# Design review: a minibinder against a DUF1573 domain-containing protein

The target is a DUF1573 domain-containing protein, possibly just one domain of it. The site is mostly strand, offering backbone hydrogen-bonding groups, a hydrophobic patch and several acidic side chains.

Target sequence: MWKTTSKNQVITENQNLQPDGYSQLLLKNIGDCDCTVNDNIPLPAGDTFSWENDAGIVIDETTFVRFVGDGLVKKVLVVKTYFRKE

Starting binder, 63 residues: MRKLSLDEIEAFVEKHGDRTTKAMFKAFKEGKPYDGARYRRQLYSNLRRLFRENGLPPELLNQ

This is the structural model for those sequences.
Amino acid sequence: MWKTTSKNQVITENQNLQPDGYSQLLLKNIGDCDCTVNDNIPLPAGDTFSWENDAGIVIDETTFVRFVGDGLVKKVLVVKTYFRKE
Amino acid sequence: MRKLSLDEIEAFVEKHGDRTTKAMFKAFKEGKPYDGARYRRQLYSNLRRLFRENGLPPELLNQ
């Protein structure tokens, strides 16, 4: 049986999200400054990006979040989901 | 369960997609991403979430 733990944070500046064992990643732009994910995926204000692997399959690469727009409120909600087998 | 064609997925994206999903789908169709297989996985992960939000079974997107 898989158990989950989530860790949430709000980032306010450009970040390289290092892979540390999470299998799912959700990024929601809760500010007003447009962002990019991995250079070529737009994340405009209000939008959500998600990458949801099956339990036990970790995301093994860095995710690059960059604030690129003119908006002053730079906030991206980051939700990481970790799976652990009991 | 019947899987959706690419055209049916495109129609969904045009009607219900956010700006992120529309941009990803367009780039995928145009073959622009360097790692197209990875980009497809990311796109389909986003599509599964969007299907759930619109009351559609994400299994329609299974390969």

The binder's helix 2 meets the target around P42, P44 and D47. Helix 3 runs along target T48 to E52 and also reaches I41 and E61. All structures are modeled, and each verdict on binding is a prediction from those models, not a measurement. Each round edits the parent, meaning the best binder so far.

## The hydrophobic patch and its rim

Round 1 makes Q42M in helix 3, where the glutamine lies against target F49 and W51. Of the two, parent and variant, the better predicted binder is the variant, by a wide margin. Methionine keeps both aromatic contacts and adds target I41, probably because a flexible nonpolar chain suits this patch better than an amide. Binder S45 also gains contact with target E52 and loses a hydrogen bond to the target S50 backbone. Q42M is carried forward.

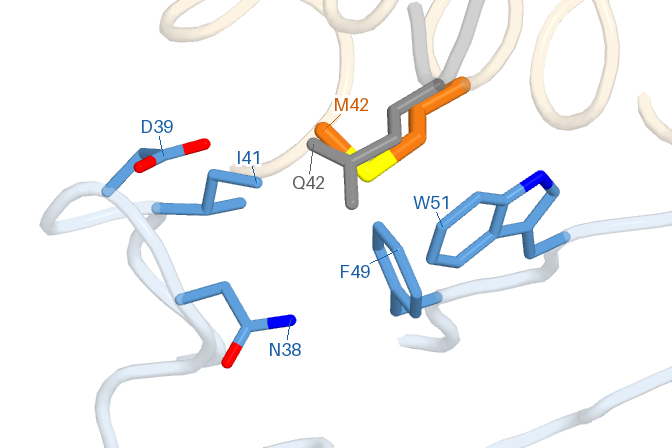
Q42M, with the old side chain in gray, the new one in orange and target residues, including I41, F49 and W51, in blue. Here and below, any dashes link polar atoms that lie close in one sampled model; some don't hold up in repeat predictions, and the text doesn't count them.

Round 2 makes A23L in helix 2, where the alanine rests on target P42. In the model, this edit hurts binding badly, so the parent stays. Leucine still touches only P42, and binder S45 loses its packing against target E52. The spacing here may leave room for only a small side chain.

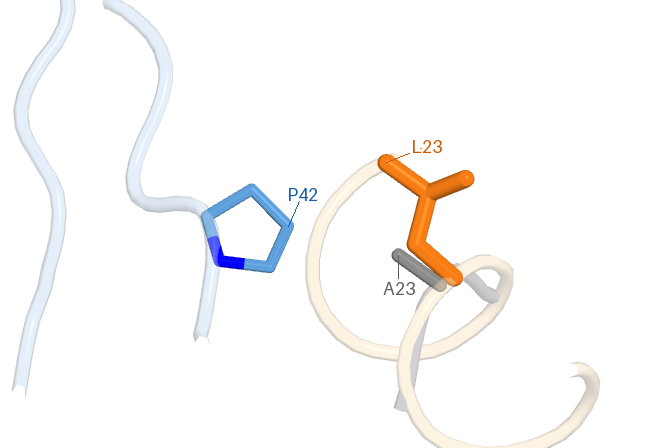
A23L beside target P42.

Round 3 makes Y39I, replacing a helix 3 tyrosine that contacts target I41. The predicted call is much worse, and the edit is dropped. Isoleucine still meets I41, while binder S45 again stops packing against target E52. A short, beta-branched side chain likely covers this surface less well than a ring.

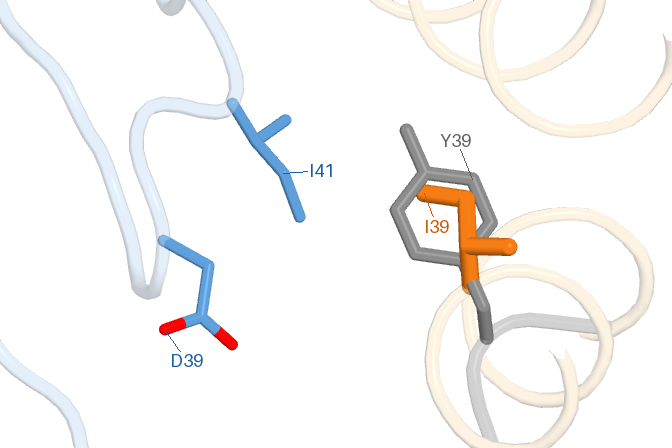
Y39I with target D39 and I41.

Round 4 pairs R38K with Y39W. The arginine lies against target E61 and forms a salt bridge with it, and the tyrosine touches target I41. The pair yields a binder expected to grip the target more firmly than the parent. Lysine keeps the salt bridge and adds target W51, while tryptophan spans target N40 and I41. Broader coverage is a plausible cause, though neither edit can be credited alone. Both are carried forward.

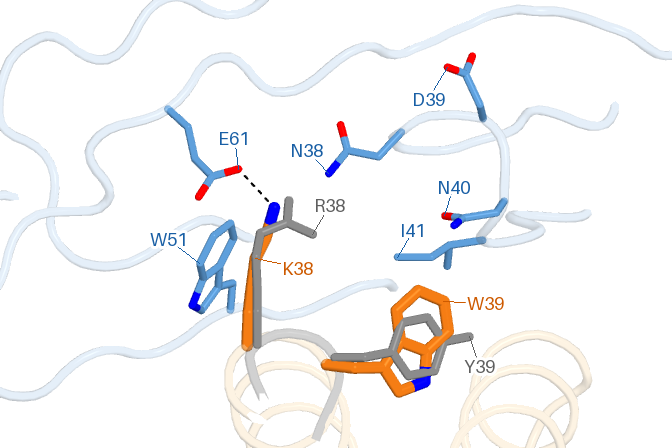
R38K and Y39W with target residues including N40, I41, W51 and E61.

## The hydrogen-bonded strand and its acidic flanks

Round 5 combines M24L, K38L and S45R. The methionine touches target I41 and F49, the lysine meets target W51 and E61, and the serine sits against target W51 and E52, hydrogen bonding to the latter's backbone. Placed in the parent, these edits seem strongly unfavorable to predicted binding, and none is kept. The model finds no reliable bound arrangement. Losing the salt bridge or crowding the strand with arginine could each contribute.

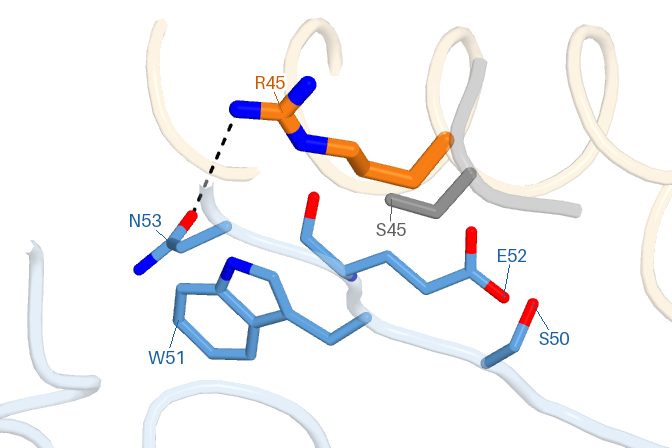
S45R with target S50, W51, E52 and N53.

Round 6 makes T20W, A23V and M24L in helix 2. The threonine hydrogen bonds to target D47 and the P42 backbone, the alanine touches target P42, and the methionine meets target I41 and F49. Binding drops sharply, per the model, and the parent stands. The variant cannot be placed with confidence. Tryptophan may be too bulky for the threonine's polar niche, but the other edits, including the repeated M24L, remain suspects.

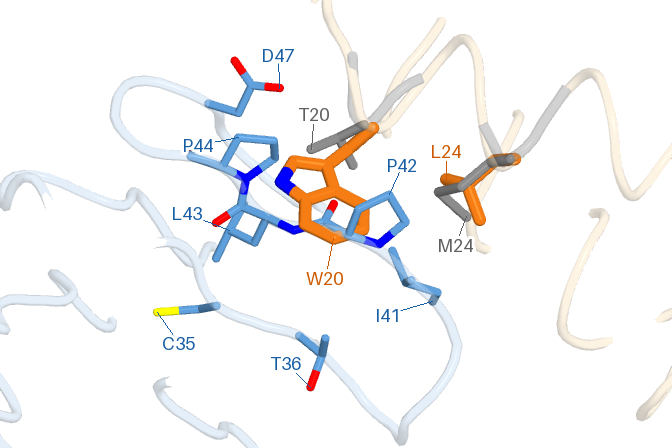
T20W and M24L, laid onto the parent's pose, with target residues including I41, P42, P44 and D47.

Round 7 makes R19L, T20S and N46H. The arginine lies on target P44 and bonds through its backbone to target D47, the threonine bridges target P42 and D47, and the asparagine touches target F49 and S50, bonding to the S50 backbone. Between parent and variant, the prediction heavily favors the parent, which stays. No dependable complex emerges. Disturbed hydrogen bonding on both helices is one possible explanation.

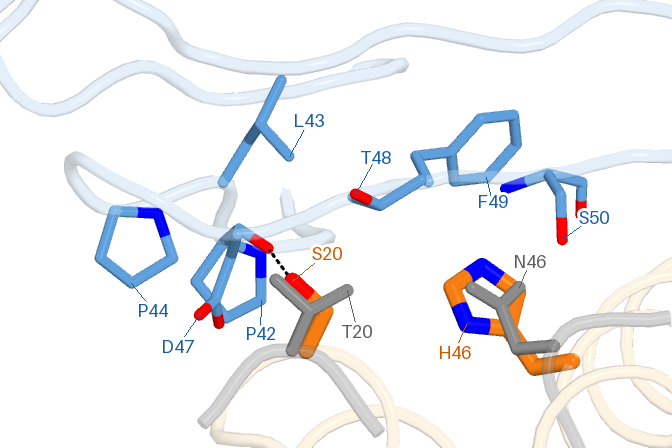
T20S and N46H with target residues including P42, D47, F49 and S50.

Round 8 makes R49K alone. The arginine lies along target T48 and hydrogen bonds to its backbone and to target S50. When binding is computed, the edit does severe harm, and it is discarded. The binder's placement becomes uncertain even though its charge is unchanged. This suggests that the site needs the reach and multiple hydrogen-bond donors of arginine's guanidinium group.

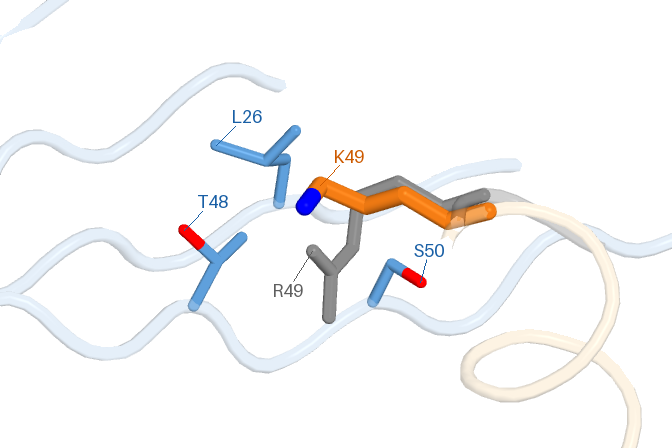
R49K with target L26, T48 and S50.

Round 9 makes K38Q, M42P and R52L. The lysine and arginine form salt bridges with target E61 and E52 respectively, and the methionine covers target I41, F49 and W51. The modeled call is far worse, leaving the parent in place. Binder Q38 and L52 make no lasting contact, and the proline keeps only the two aromatics. Binder W39 loses target N40 and I41, and binder R49 loses its bond to target S50. New contacts from binder R41 and N46 evidently do not compensate. Lost salt bridges and a proline-distorted helix are both likely costs.

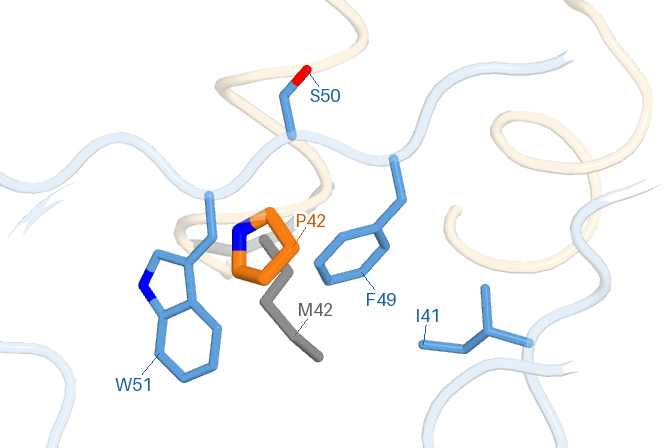
M42P with target I41, F49, S50 and W51.

Round 10 makes R49E and R52H, replacing the arginine bonded to target T48 and S50 and the one paired with target E52. The resulting binder is predicted to hold the target far less firmly than the parent, and is set aside. Its position is too uncertain to assign contacts. Removing two positive charges and adding a negative one probably suits this acidic site poorly.

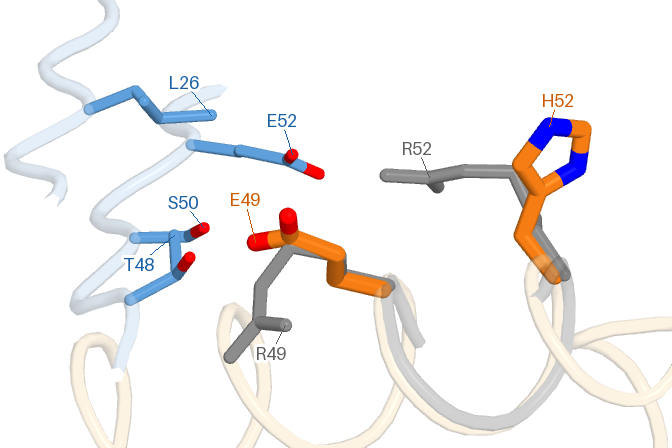
R49E and R52H, laid onto the parent's pose, with target L26, T48, S50 and E52.

## The edges of the interface

Round 11 makes R19Y, G36I and N54Y. The arginine contacts target P44 and, through its backbone, D47, while the other two residues sit in helix 3 without a stable target partner. In the parent, the set appears favorable to modeled binding, and all three edits are carried forward. Binder Y19 keeps the old contacts and adds target P42, whereas I36 and Y54 stay unengaged. Aromatic rings often stack well on prolines, and replacing glycine may steady the helix, but these effects cannot be separated here.

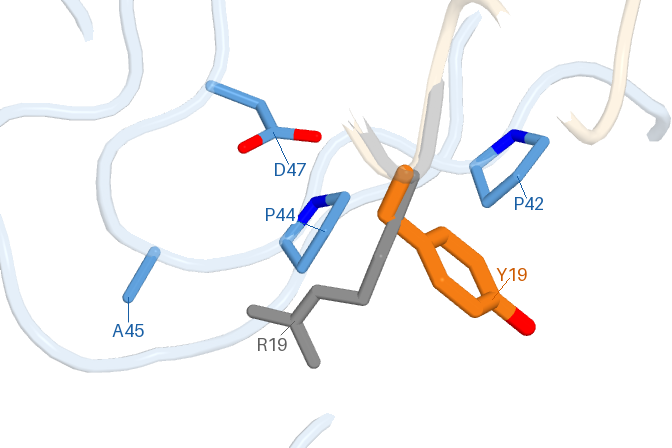
R19Y with target P42, P44, A45 and D47.

Round 12 makes K38P, removing the lysine that touches target W51 and pairs with E61. Predicted binding falls steeply, so the lysine stays. Proline keeps neither contact. It also lacks a backbone NH, so it may weaken helix 3 as well as forfeit the salt bridge.

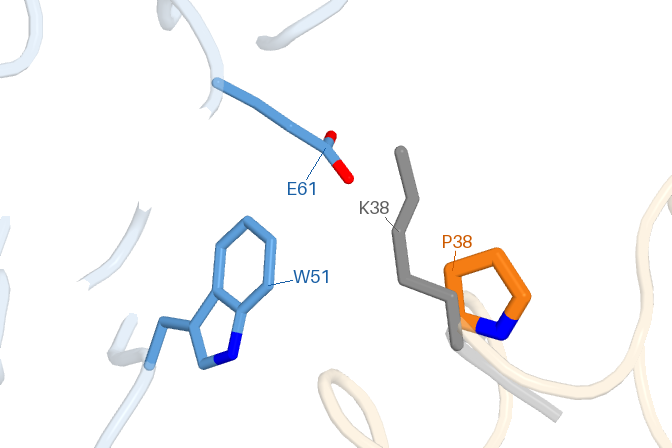
K38P with target W51 and E61.

Round 13 makes L56I at a binder loop residue with no persistent target contact. Neither parent nor variant is clearly the better predicted binder, and the parent is retained. Isoleucine is equally unengaged, which probably explains why this conservative swap matters so little.

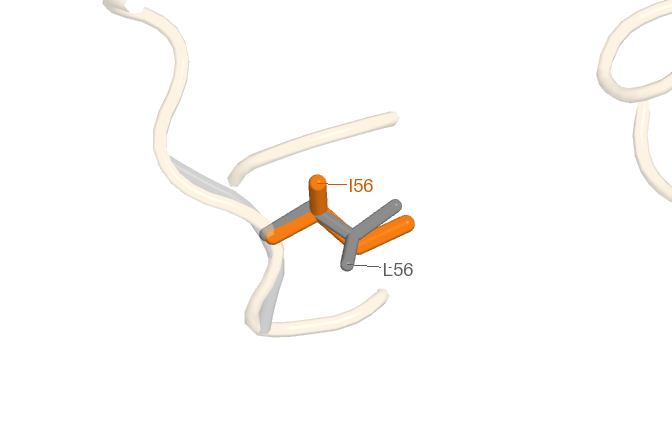
L56I, with no target residue near enough to draw.

Round 14 makes W39F, where the tryptophan covers target N40 and I41. Evaluated in the model, the edit hurts binding and is not kept. Phenylalanine holds I41 but gives up N40. Together with the earlier tyrosine and isoleucine results, this suggests that the position rewards a broad aromatic surface.

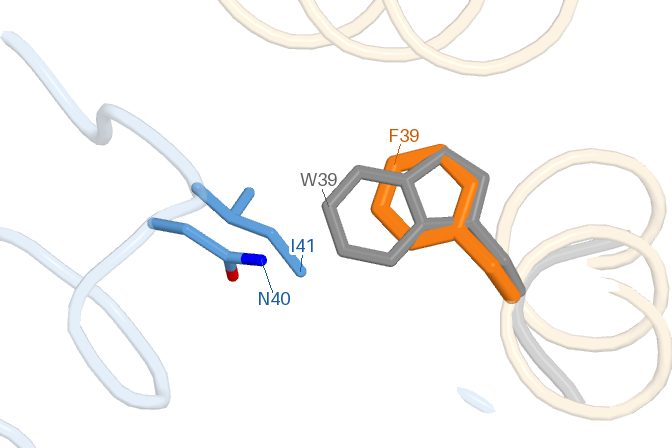
W39F with target N40 and I41.

## Helix 2 and the target's D47 region

Round 15 makes T21I at a helix 2 threonine that has no regular contact with the target. The computed call is better, and the edit is carried forward. Isoleucine does not engage the target either, but hydrogen bonds appear from binder D18 to the target T48 backbone and from binder N46 to target S50. Direct contacts do not explain the gain, which may come from a better-seated helix.

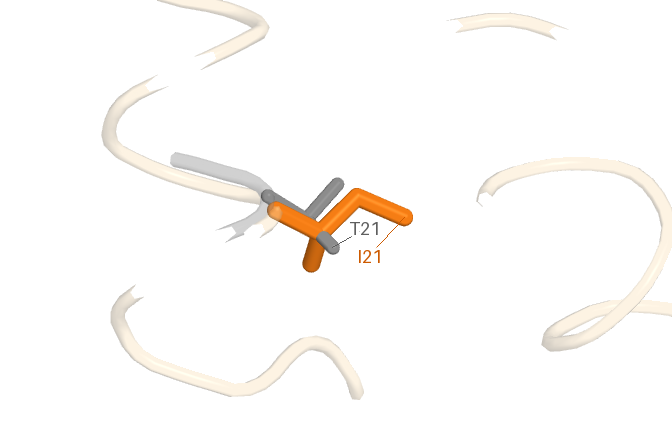
T21I, with no target residue close enough to be shown.

Round 16 makes T20N. The threonine sits against target D47, bonds to it through both side chain and backbone, and also bonds to the target P42 backbone. The edit gives a binder expected to grip much less firmly than the parent, so threonine stays. Asparagine keeps the bonds involving backbone and adds contact with target F49, but loses the side-chain bond to D47. That bond and threonine's compact shape probably matter more than the added contact.

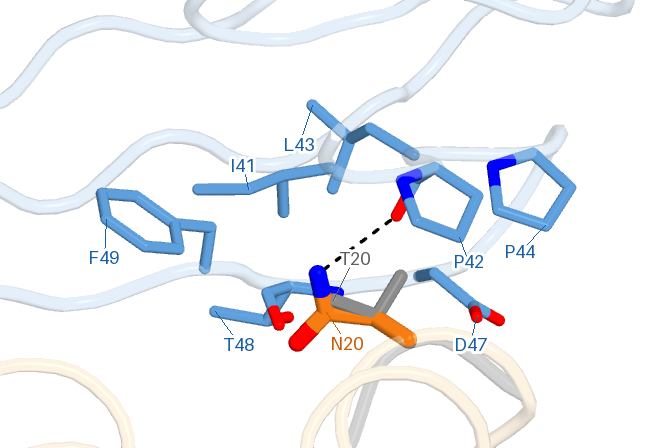
T20N with target residues including P42, D47 and F49.

## The interface as a whole

The best design is the round 15 variant, which carries R19Y, T21I, G36I, R38K, Y39W, Q42M and N54Y. It is predicted to bind far better than the starting binder, and its interface is modeled with confidence.

Final sequence: MRKLSLDEIEAFVEKHGDYTIKAMFKAFKEGKPYDIAKWRRMLYSNLRRLFREYGLPPELLNQ

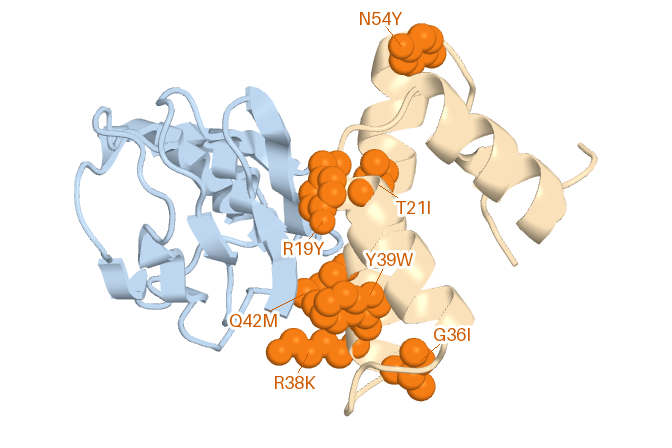
The final complex, with the target in pale blue, the binder in pale orange and side chains that differ from the start as orange spheres.

The predictions favor nonpolar cover over target I41, F49 and W51. Binder M42 has the clearest support, joined by a large aromatic at W39 and by M24, which is never edited alone. At target P42 and P44, they favor keeping binder A23 small and are compatible with an aromatic at position 19, though Y19 shares its credit with I36 and Y54. Isoleucine at binder position 21 appears to help indirectly.

The favored polar contacts are specific: binder T20 for target P42 and D47, and binder R49 for target T48 and S50. Binder S45 and N46 bond to the strand backbone, and binder K38 and R52 pair with target E61 and E52, although the evidence for S45, N46 and R52 comes only from combined edits. The predictions argue against prolines at the contact positions of helix 3, extra bulk at binder position 23, smaller side chains at 39 and loss of positive charge facing the target's glutamates. At binder positions 20 and 49, they disfavor even the chemically similar replacements tried.